The surface this binder covers runs from a helix, across a set of strands and their connecting loops, on a RimI-like ribosomal protein S18 acetylase from Actinomycetes. The binder is a 90-residue miniprotein that meets it with two helices and a short tail.

Target sequence: MDLDLRLAGADDWEAFRALRLRALVDSPDAFGATLAEARSQPESVWRERVDGSAGPVVLARLGGVPVGMGGLYVPEGGDRSMVWGMWVAPEARGRGVADAIVRRLVTESERFGRPVELHVTDGNDGARRLYERNGFVDTGQRERVRAGSALMMGTLRLRD

Starting binder: MSLKAEKEVKEIIKKSKEVEKLYEIHEDDAEKSMKLFKKQVKLLKKFARIRERTKREGKDDEDVREYFDRVQKFLVEIDKKIGLKLFPPG

Predicted structure:
């Protein structure tokens, strides 16, 4: 079964939404949207999150079925690119899908000429290992997920 | 830094504080959050243009660059607060 990685556009919003909702069931996100809030988001918001306007989004498919994603957040006026939205469905794990997505994002990042960074919450050792084997180095920077939160995250940066 | 650039930067800071305040009120409203996100990105873009213009004019001495770094951090922190909900790490 062939792995296919493509850059998403606005018309991929349904596949994107489906992956994001599965990710929230799998691991509720401390950063913001609850599952209920995500389900209620209008089509226009889903389209804008995936249409490339905030940076490229990679969707991974196996045999035509969406199984994973990751993106780069690259705001105009910003000073770095941030990896976001990394998730691979359980049925597709152990096949190098997440590694393929990360490598594609690193390739896509080259045109922006910025440092590439990401956040990993404390306790997510699997994500940390994924990023470290793909060239990211722990910066030692740690911060709260948001003001007042007990949950901490570290920053990893792509090695030059 | 020119008087014009100084006034523009102060206005950007004021508007960004307003974005943060409104986001804290409306963060559960996806449409309003997306509008506030886009406004904050636009403020980052405006600030970047002011930095580039000031550099091009030869008016970005060390004190000005340090000030601009502090403003950049402030604007990015607000962008990050809003953006982490829309573009979360995982």
């Amino acid at each position: 079964m062939d792995l296919d990685l493509r850059l998403a556009g606005a018309d991929d919003w349904e596949a994107f939404r489906a992956l994001r909702l599965r990710a929230l069931v799998d691991s509720p996100d401390a950063f913001g949207a609850t599952l209920a809030e995500a389900r209620s988001q209008p089509e226009s918001v889903w389209r804008e999150r995936v249409d490339g306007s905030a940076g490229p989004v990679v969707l991974a498919r196996l045999g035509g079925v969406p199984v994973g994603m990751g993106g780069l957040y690259v705001p105009e006026g910003g000073d770095r690119s941030m990896v976001w939205g990394m998730w691979v469905a359980p049925e597709a794990r152990g096949r190098g899908v997440a590694d393929a997505i990360v490598r594609r994002l690193v390739t896509e990042s080259e045109r922006f000429g910025r440092p590439v960074e990401l956040h990993v919450t404390d306790g997510n050792d699997g994500a940390r290992r994924l990023y470290e084997r793909n060239g990211f180095v722990d910066t030692g920077q740690r911060e709260r997920v948001r003001a007042g939160s007990a949950l901490m995250m570290g920053t990893l940066r792509l090695r030059d | 830094m020119s008087l014009k650039a100084e006034k523009e930067v102060k206005e950007i800071i004021k508007k960004s504080k307003e974005v943060e305040k409104l986001y804290e009120i409306h963060e559960d409203d996806a449409e309003k959050s997306m509008k506030l996100f886009k406004k904050q990105v636009k403020l980052l873009k405006k600030f970047a243009r002011i930095r580039e213009r000031t550099k091009r004019e030869g008016k970005d001495d060390e004190d000005v660059r340090e000030y601009f770094d502090r403003v950049q951090k402030f604007l990015v922190e607000i962008d990050k607060k809003i953006g982490l909900k829309l573009f979360p790490p995982g």

Every structure and outcome here is computed, and none is measured. All substitutions are in the binder, and each variant is compared with the reference, the best design up to that point.

## Position 41

Is predicted binding lower or higher with arginine in place of Val41?

Prediction: Higher. Valine, on the second helix, only grazes the target's Tyr73 and Glu76. Arginine reaches far enough to pack against target Ala54, hydrogen-bond to the Val74 backbone and form a salt bridge with Glu76. The pose shifts, and binder Lys45 loses its own bridge to that glutamate. Arg41 is carried forward.

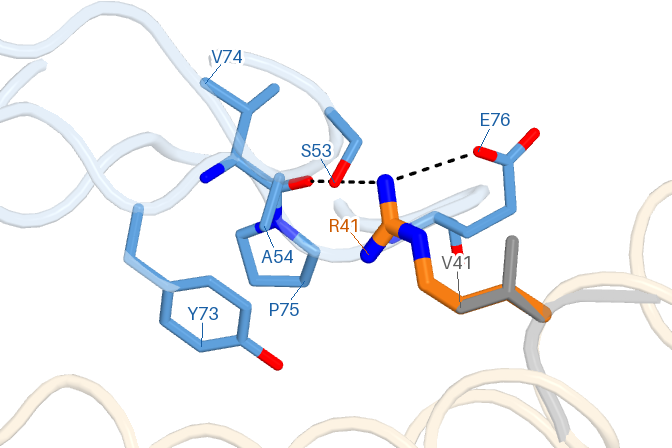
Arginine (orange) in place of Val41 (gray) near target Ala54, Val74 and Glu76 (blue), with the old binder laid onto the new pose. Each close-up shows one of several predicted models, with close polar atoms joined by dashes; only those that persist from model to model count as bonds in the text.

## Position 45

Can arginine in place of Lys45 out-bind the reference in the model?

Prediction: No, it ties. Both side chains lie against the target's Glu76, and arginine adds a salt bridge. Perhaps that adds little because binder Arg41 already pairs with this charge. Lys45 stays.

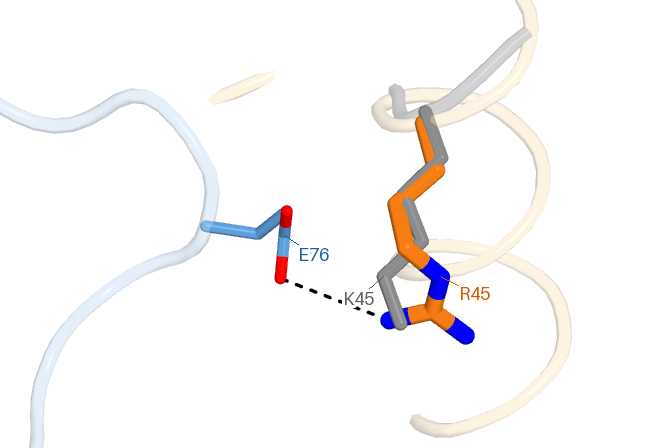
Arginine in place of Lys45, beside target Glu76.

## Position 84

Does isoleucine in place of Leu84 make a better, worse or equivalent predicted binder?

Prediction: Equivalent. Leucine, on the third helix, rests against the target's Tyr73, while isoleucine only brushes it. That contact seems to contribute little, and Leu84 stays.

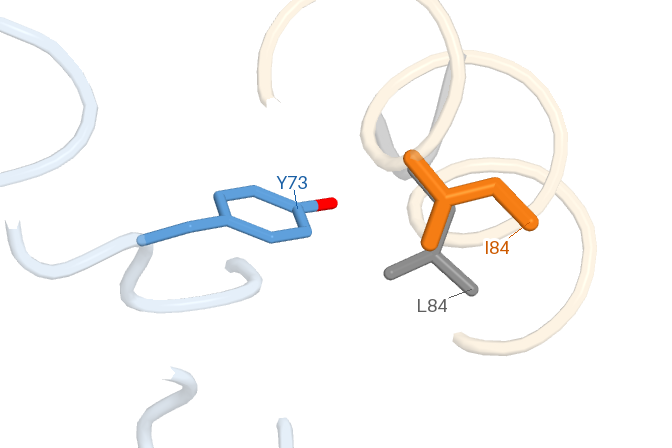
Isoleucine in place of Leu84, near target Tyr73.

## Positions 84, 85, 87 and 90

Is it harmful or helpful to put glutamine in place of Leu84, tryptophan in place of Lys85, leucine in place of Phe87 and serine in place of Gly90?

Prediction: Very harmful, apparently, and no reliable pose emerges. In the reference's tail, Phe87 nestles among the target's Arg49, Ala54, Tyr73 and Trp84, and Gly90 bonds backbone to backbone with target Gly85. Disturbing either could matter, but the blame cannot be divided.

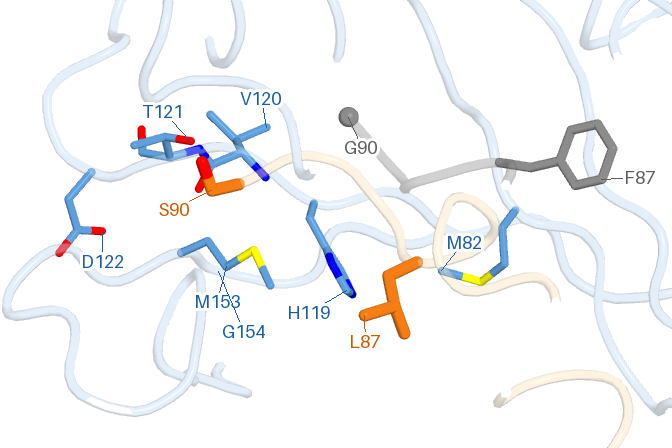
Serine in place of Gly90 and leucine in place of Phe87, laid onto the reference pose, with target Met82 and His119.

## Position 72

Does predicted binding fall or rise with aspartate in place of Gln72?

Prediction: It falls sharply. Glutamine, on the third helix, hydrogen-bonds to the backbone of the target's Gly77. Aspartate is shorter, has no side-chain hydrogen to donate and hardly reaches the loop. Binder Asp79 also loses its bond to the target's Glu76 backbone, suggesting that the whole grip on this loop loosens.

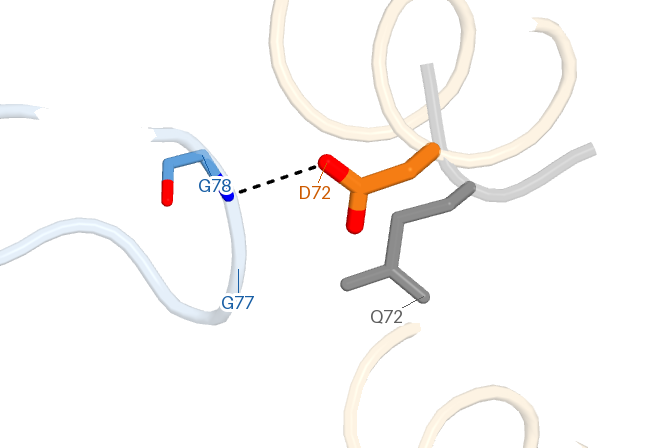
Aspartate in place of Gln72, near target Gly77 and Gly78.

## Positions 31, 79, 85 and 88

Can the variant with proline in place of Glu31, asparagine in place of Asp79, glutamate in place of Lys85 and alanine in place of Pro88 beat the reference?

Prediction: No, it falls far short, with no dependable pose. In the reference, Glu31 touches the target's Pro42, and Asp79 hydrogen-bonds to target Tyr73 and Glu76. Proline may strain the helix and asparagine may upset those bonds, but neither is tested alone.

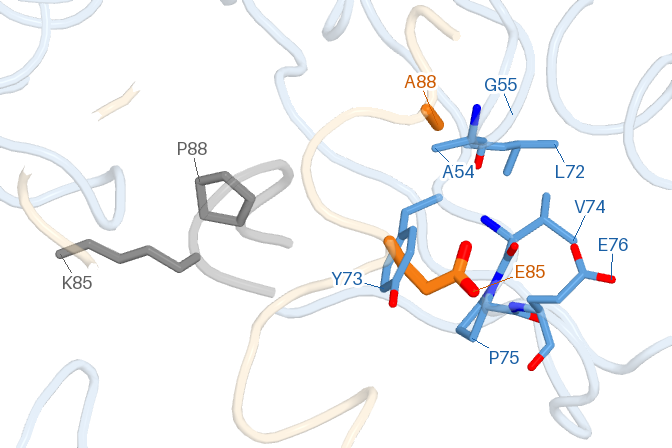
Alanine in place of Pro88 and glutamate in place of Lys85, laid onto the reference pose, with target Tyr73 through Glu76.

## Position 87

Is tyrosine in place of Phe87 better, worse or equivalent?

Prediction: Equivalent. Either ring settles among the target's Arg49, Ala54, Tyr73 and Trp84, so the added hydroxyl seems tolerated without being useful. Phe87 stays.

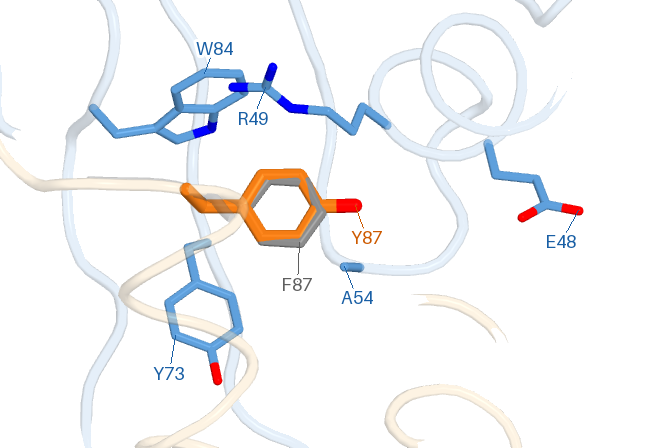
Tyrosine in place of Phe87, among target Arg49, Ala54, Tyr73 and Trp84.

## Positions 31, 84, 86 and 87

Does it hurt or help to have methionine in place of Glu31, isoleucine in place of Leu84, phenylalanine in place of Leu86 and leucine in place of Phe87?

Prediction: It hurts badly, and the binder cannot be placed with confidence. Ile84 alone is neutral, which points toward the other substitutions. Losing the ring at 87 is one suspect. Another is position 86, whose backbone hydrogen-bonds to the target's Arg49 in the reference.

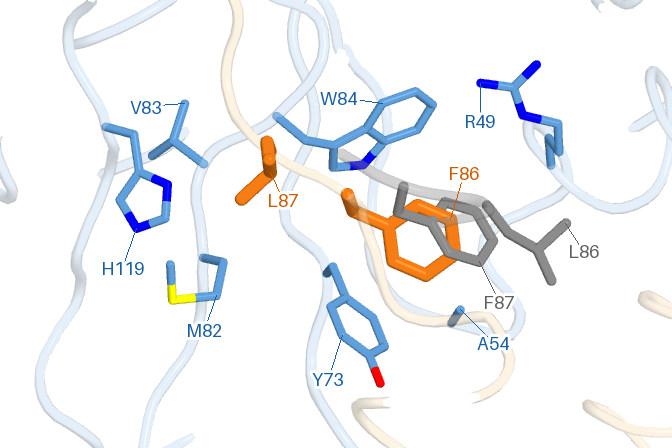
Leucine in place of Phe87 and phenylalanine in place of Leu86, laid onto the reference pose, with target Arg49, Tyr73 and Trp84.

## Position 34

Is modelled binding lower or higher with lysine in place of Met34?

Prediction: Much lower. Methionine, on the second helix, lies across the target's Val45, Glu48 and Arg49. Lysine trades the Arg49 contact for target Ser44, and binder Lys38 loses its salt bridge to Glu48. A charge probably sits poorly on the patch that methionine covers.

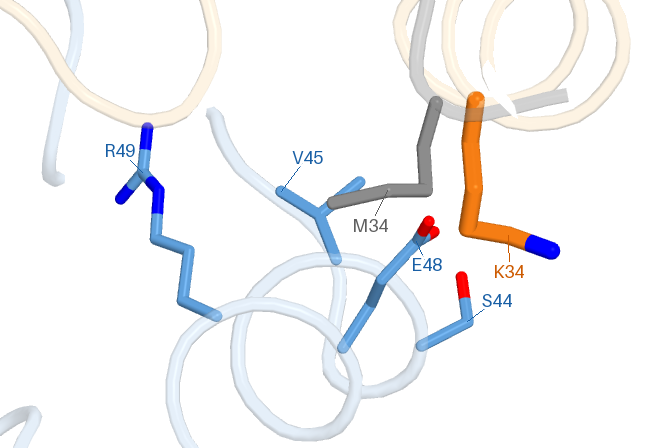
Lysine in place of Met34, with target Ser44, Val45, Glu48 and Arg49.

## Position 44

Is asparagine in place of Leu44 expected to out-bind the reference?

Prediction: Yes. Leucine simply leans on the target's Glu76. Asparagine keeps that contact and hydrogen-bonds to its backbone, something a hydrocarbon side chain cannot do. Binder Asp79 and Lys80 also gain contacts nearby. Asn44 joins the reference.

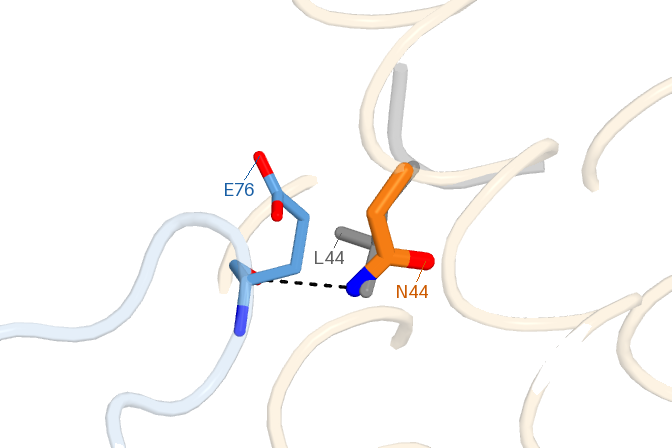
Asparagine in place of Leu44, beside target Glu76.

## Positions 50, 79, 80 and 84

Do valine in place of Ile50, glutamate in place of Asp79, methionine in place of Lys80 and phenylalanine in place of Leu84 make a better, worse or equivalent predicted binder?

Prediction: A better one. The longer Glu79 keeps its hydrogen bonding to the target's Tyr73 and reaches the Glu76 backbone. Met80 rests on target Pro75, as lysine does, and Phe84 spans target Tyr73 and Met82. Position 50 makes no lasting contact either way. No single substitution can claim the gain, and all four are carried forward.

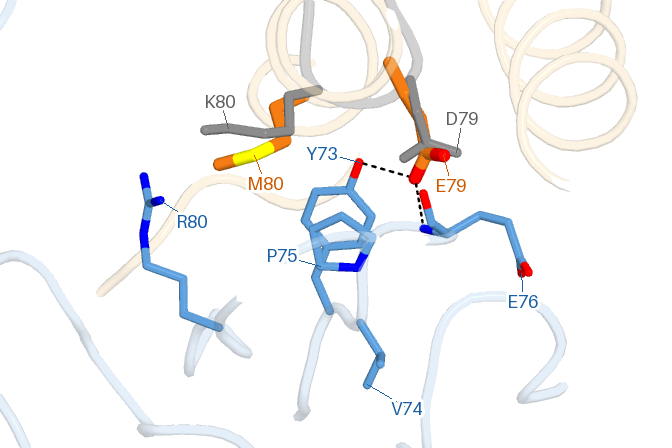
Glutamate in place of Asp79 and methionine in place of Lys80, with target Tyr73, Pro75 and Glu76.

## Positions 37, 85, 86 and 87

Is it harmful or helpful to combine tryptophan in place of Phe37, methionine in place of Lys85, threonine in place of Leu86 and methionine in place of Phe87?

Prediction: Very harmful, apparently. Met87 leaves the phenylalanine's pocket for the target's Arg20, and position 86 loses its bond to target Arg49. Trp37 and Met85 both contact target Tyr73, which seemingly cannot make up for the displaced tail.

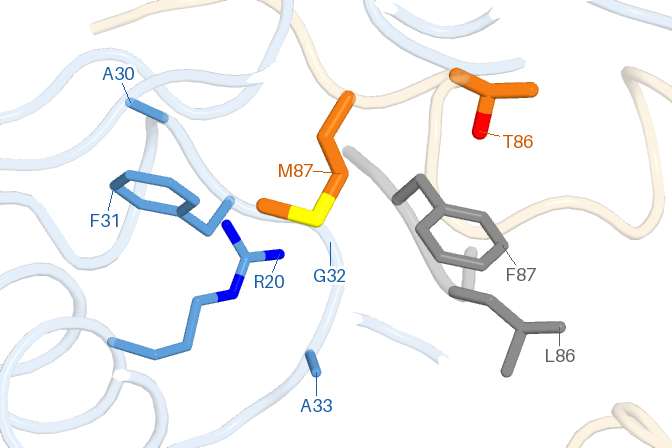
Methionine in place of Phe87 and threonine in place of Leu86, near target Arg20 and Phe31, with the old binder laid onto the new pose.

## Position 41 again

Is predicted binding weaker or stronger with leucine in place of Arg41?

Prediction: Weaker. Leucine still touches the target's Glu76, but gives up the salt bridge and the hydrogen bonds to the target's Ser53 and Val74 backbones. Binder Asn44 loses its hydrogen bond too. Like valine, leucine lacks the long reach and polar tip this site seems to reward.

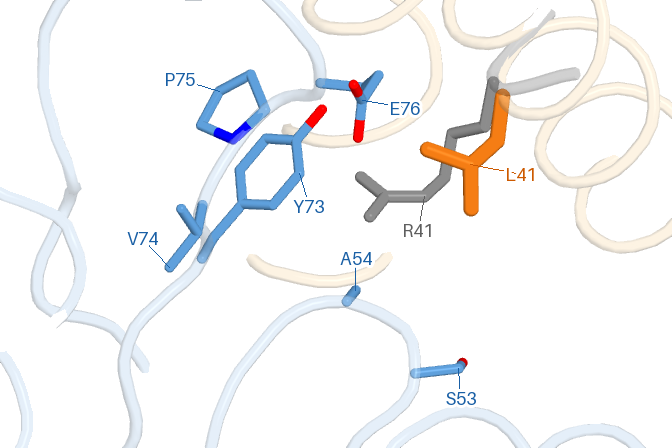
Leucine in place of Arg41, with target Ser53, Val74 and Glu76.

## Position 87 again

Can threonine in place of Phe87 outdo the reference?

Prediction: No, it falls short. The small side chain keeps the target's Tyr73 and Trp84 but misses Arg49 and Ala54. Binder Gly90 also loses backbone bonds to target Val83 and Gly85, so the ring may help position the tail's end.

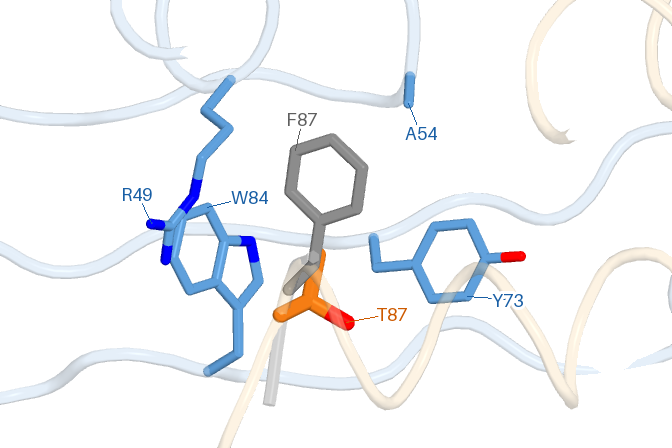
Threonine in place of Phe87, with target Arg49, Ala54, Tyr73 and Trp84.

## Position 87 in the updated binder

On the current reference, is tyrosine in place of Phe87 better, worse or equivalent?

Prediction: Equivalent again. The ring keeps the same neighbours, and extra packing by binder Met80 and Leu86 makes no clear difference. Phe87 stays.

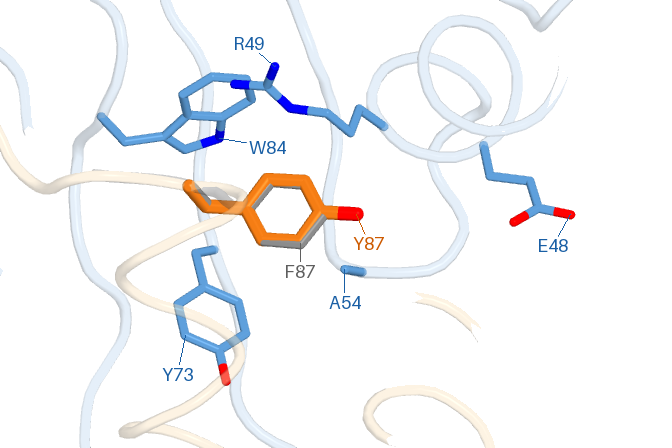
Tyrosine in place of Phe87, with target Glu48, Arg49, Tyr73 and Trp84.

## Positions 45, 80, 84 and 90

Do leucine in place of Lys45, tyrosine in place of Met80, tyrosine in place of Phe84 and aspartate in place of Gly90 hurt or help?

Prediction: They hurt, apparently. Leu45 still meets the target's Glu76, and Tyr80 gains a hydrogen bond to target Arg80. However, Tyr84 loses target Met82, and Asp90 drops glycine's backbone bond to target Val83. Either loss could contribute.

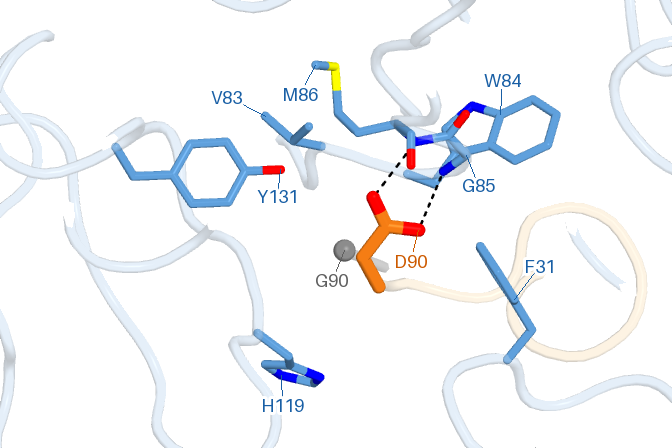
Aspartate in place of Gly90, with target Val83, Trp84, Gly85 and Met86.

## Position 34 again

Is predicted binding lower or higher with glutamate in place of Met34?

Prediction: Lower. Glutamate forms a salt bridge with the target's Arg49, but loses Val45 and sits close to the like charge of Glu48. Since lysine also loses here, the patch seems to prefer an uncharged, hydrophobic side chain.

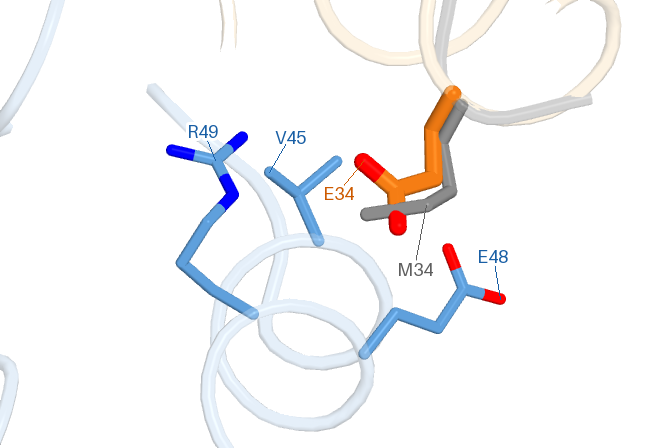
Glutamate in place of Met34, with target Val45, Glu48 and Arg49.

## What this target wants

The best design carries Arg41, Asn44, Val50, Glu79, Met80 and Phe84. It is predicted to bind far better than the start, with a confidently modelled interface.

Final binder: MSLKAEKEVKEIIKKSKEVEKLYEIHEDDAEKSMKLFKKQRKLNKKFARVRERTKREGKDDEDVREYFDRVQKFLVEIEMKIGFKLFPPG

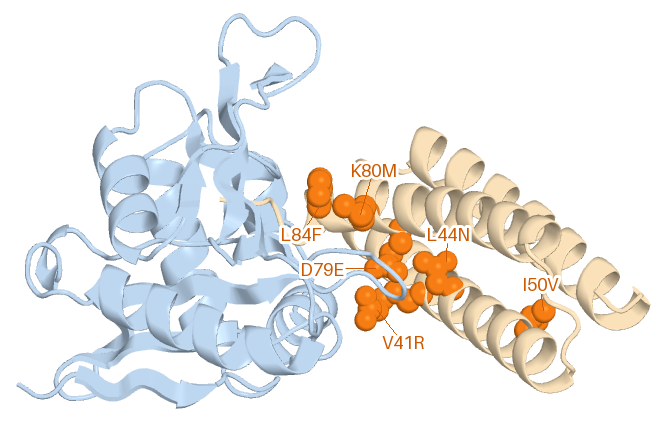
The final complex, with the target pale blue, the binder pale orange and the substituted side chains as orange spheres.

Around the target's Val74 to Gly77 loop, the predictions favor side chains that hydrogen-bond to backbone: arginine at binder position 41, asparagine at 44 and glutamine at 72. Glu79, Met80 and Phe84 extend the interface over target Tyr73, Pro75 and Met82, though they are supported only as a group, together with Val50.

Elsewhere they favor nonpolar packing: methionine at 34 against the target's helix, and phenylalanine or tyrosine at 87 beside target Tyr73 and Trp84. Gly90 appears to pin the tail through its backbone, but is never changed alone.

The predictions argue against either charge at 34, aspartate at 72, a small residue at 87 and hydrophobic stand-ins for the polar residues at 41 and 44. A new salt bridge is not enough by itself, as Arg45 and Glu34 show.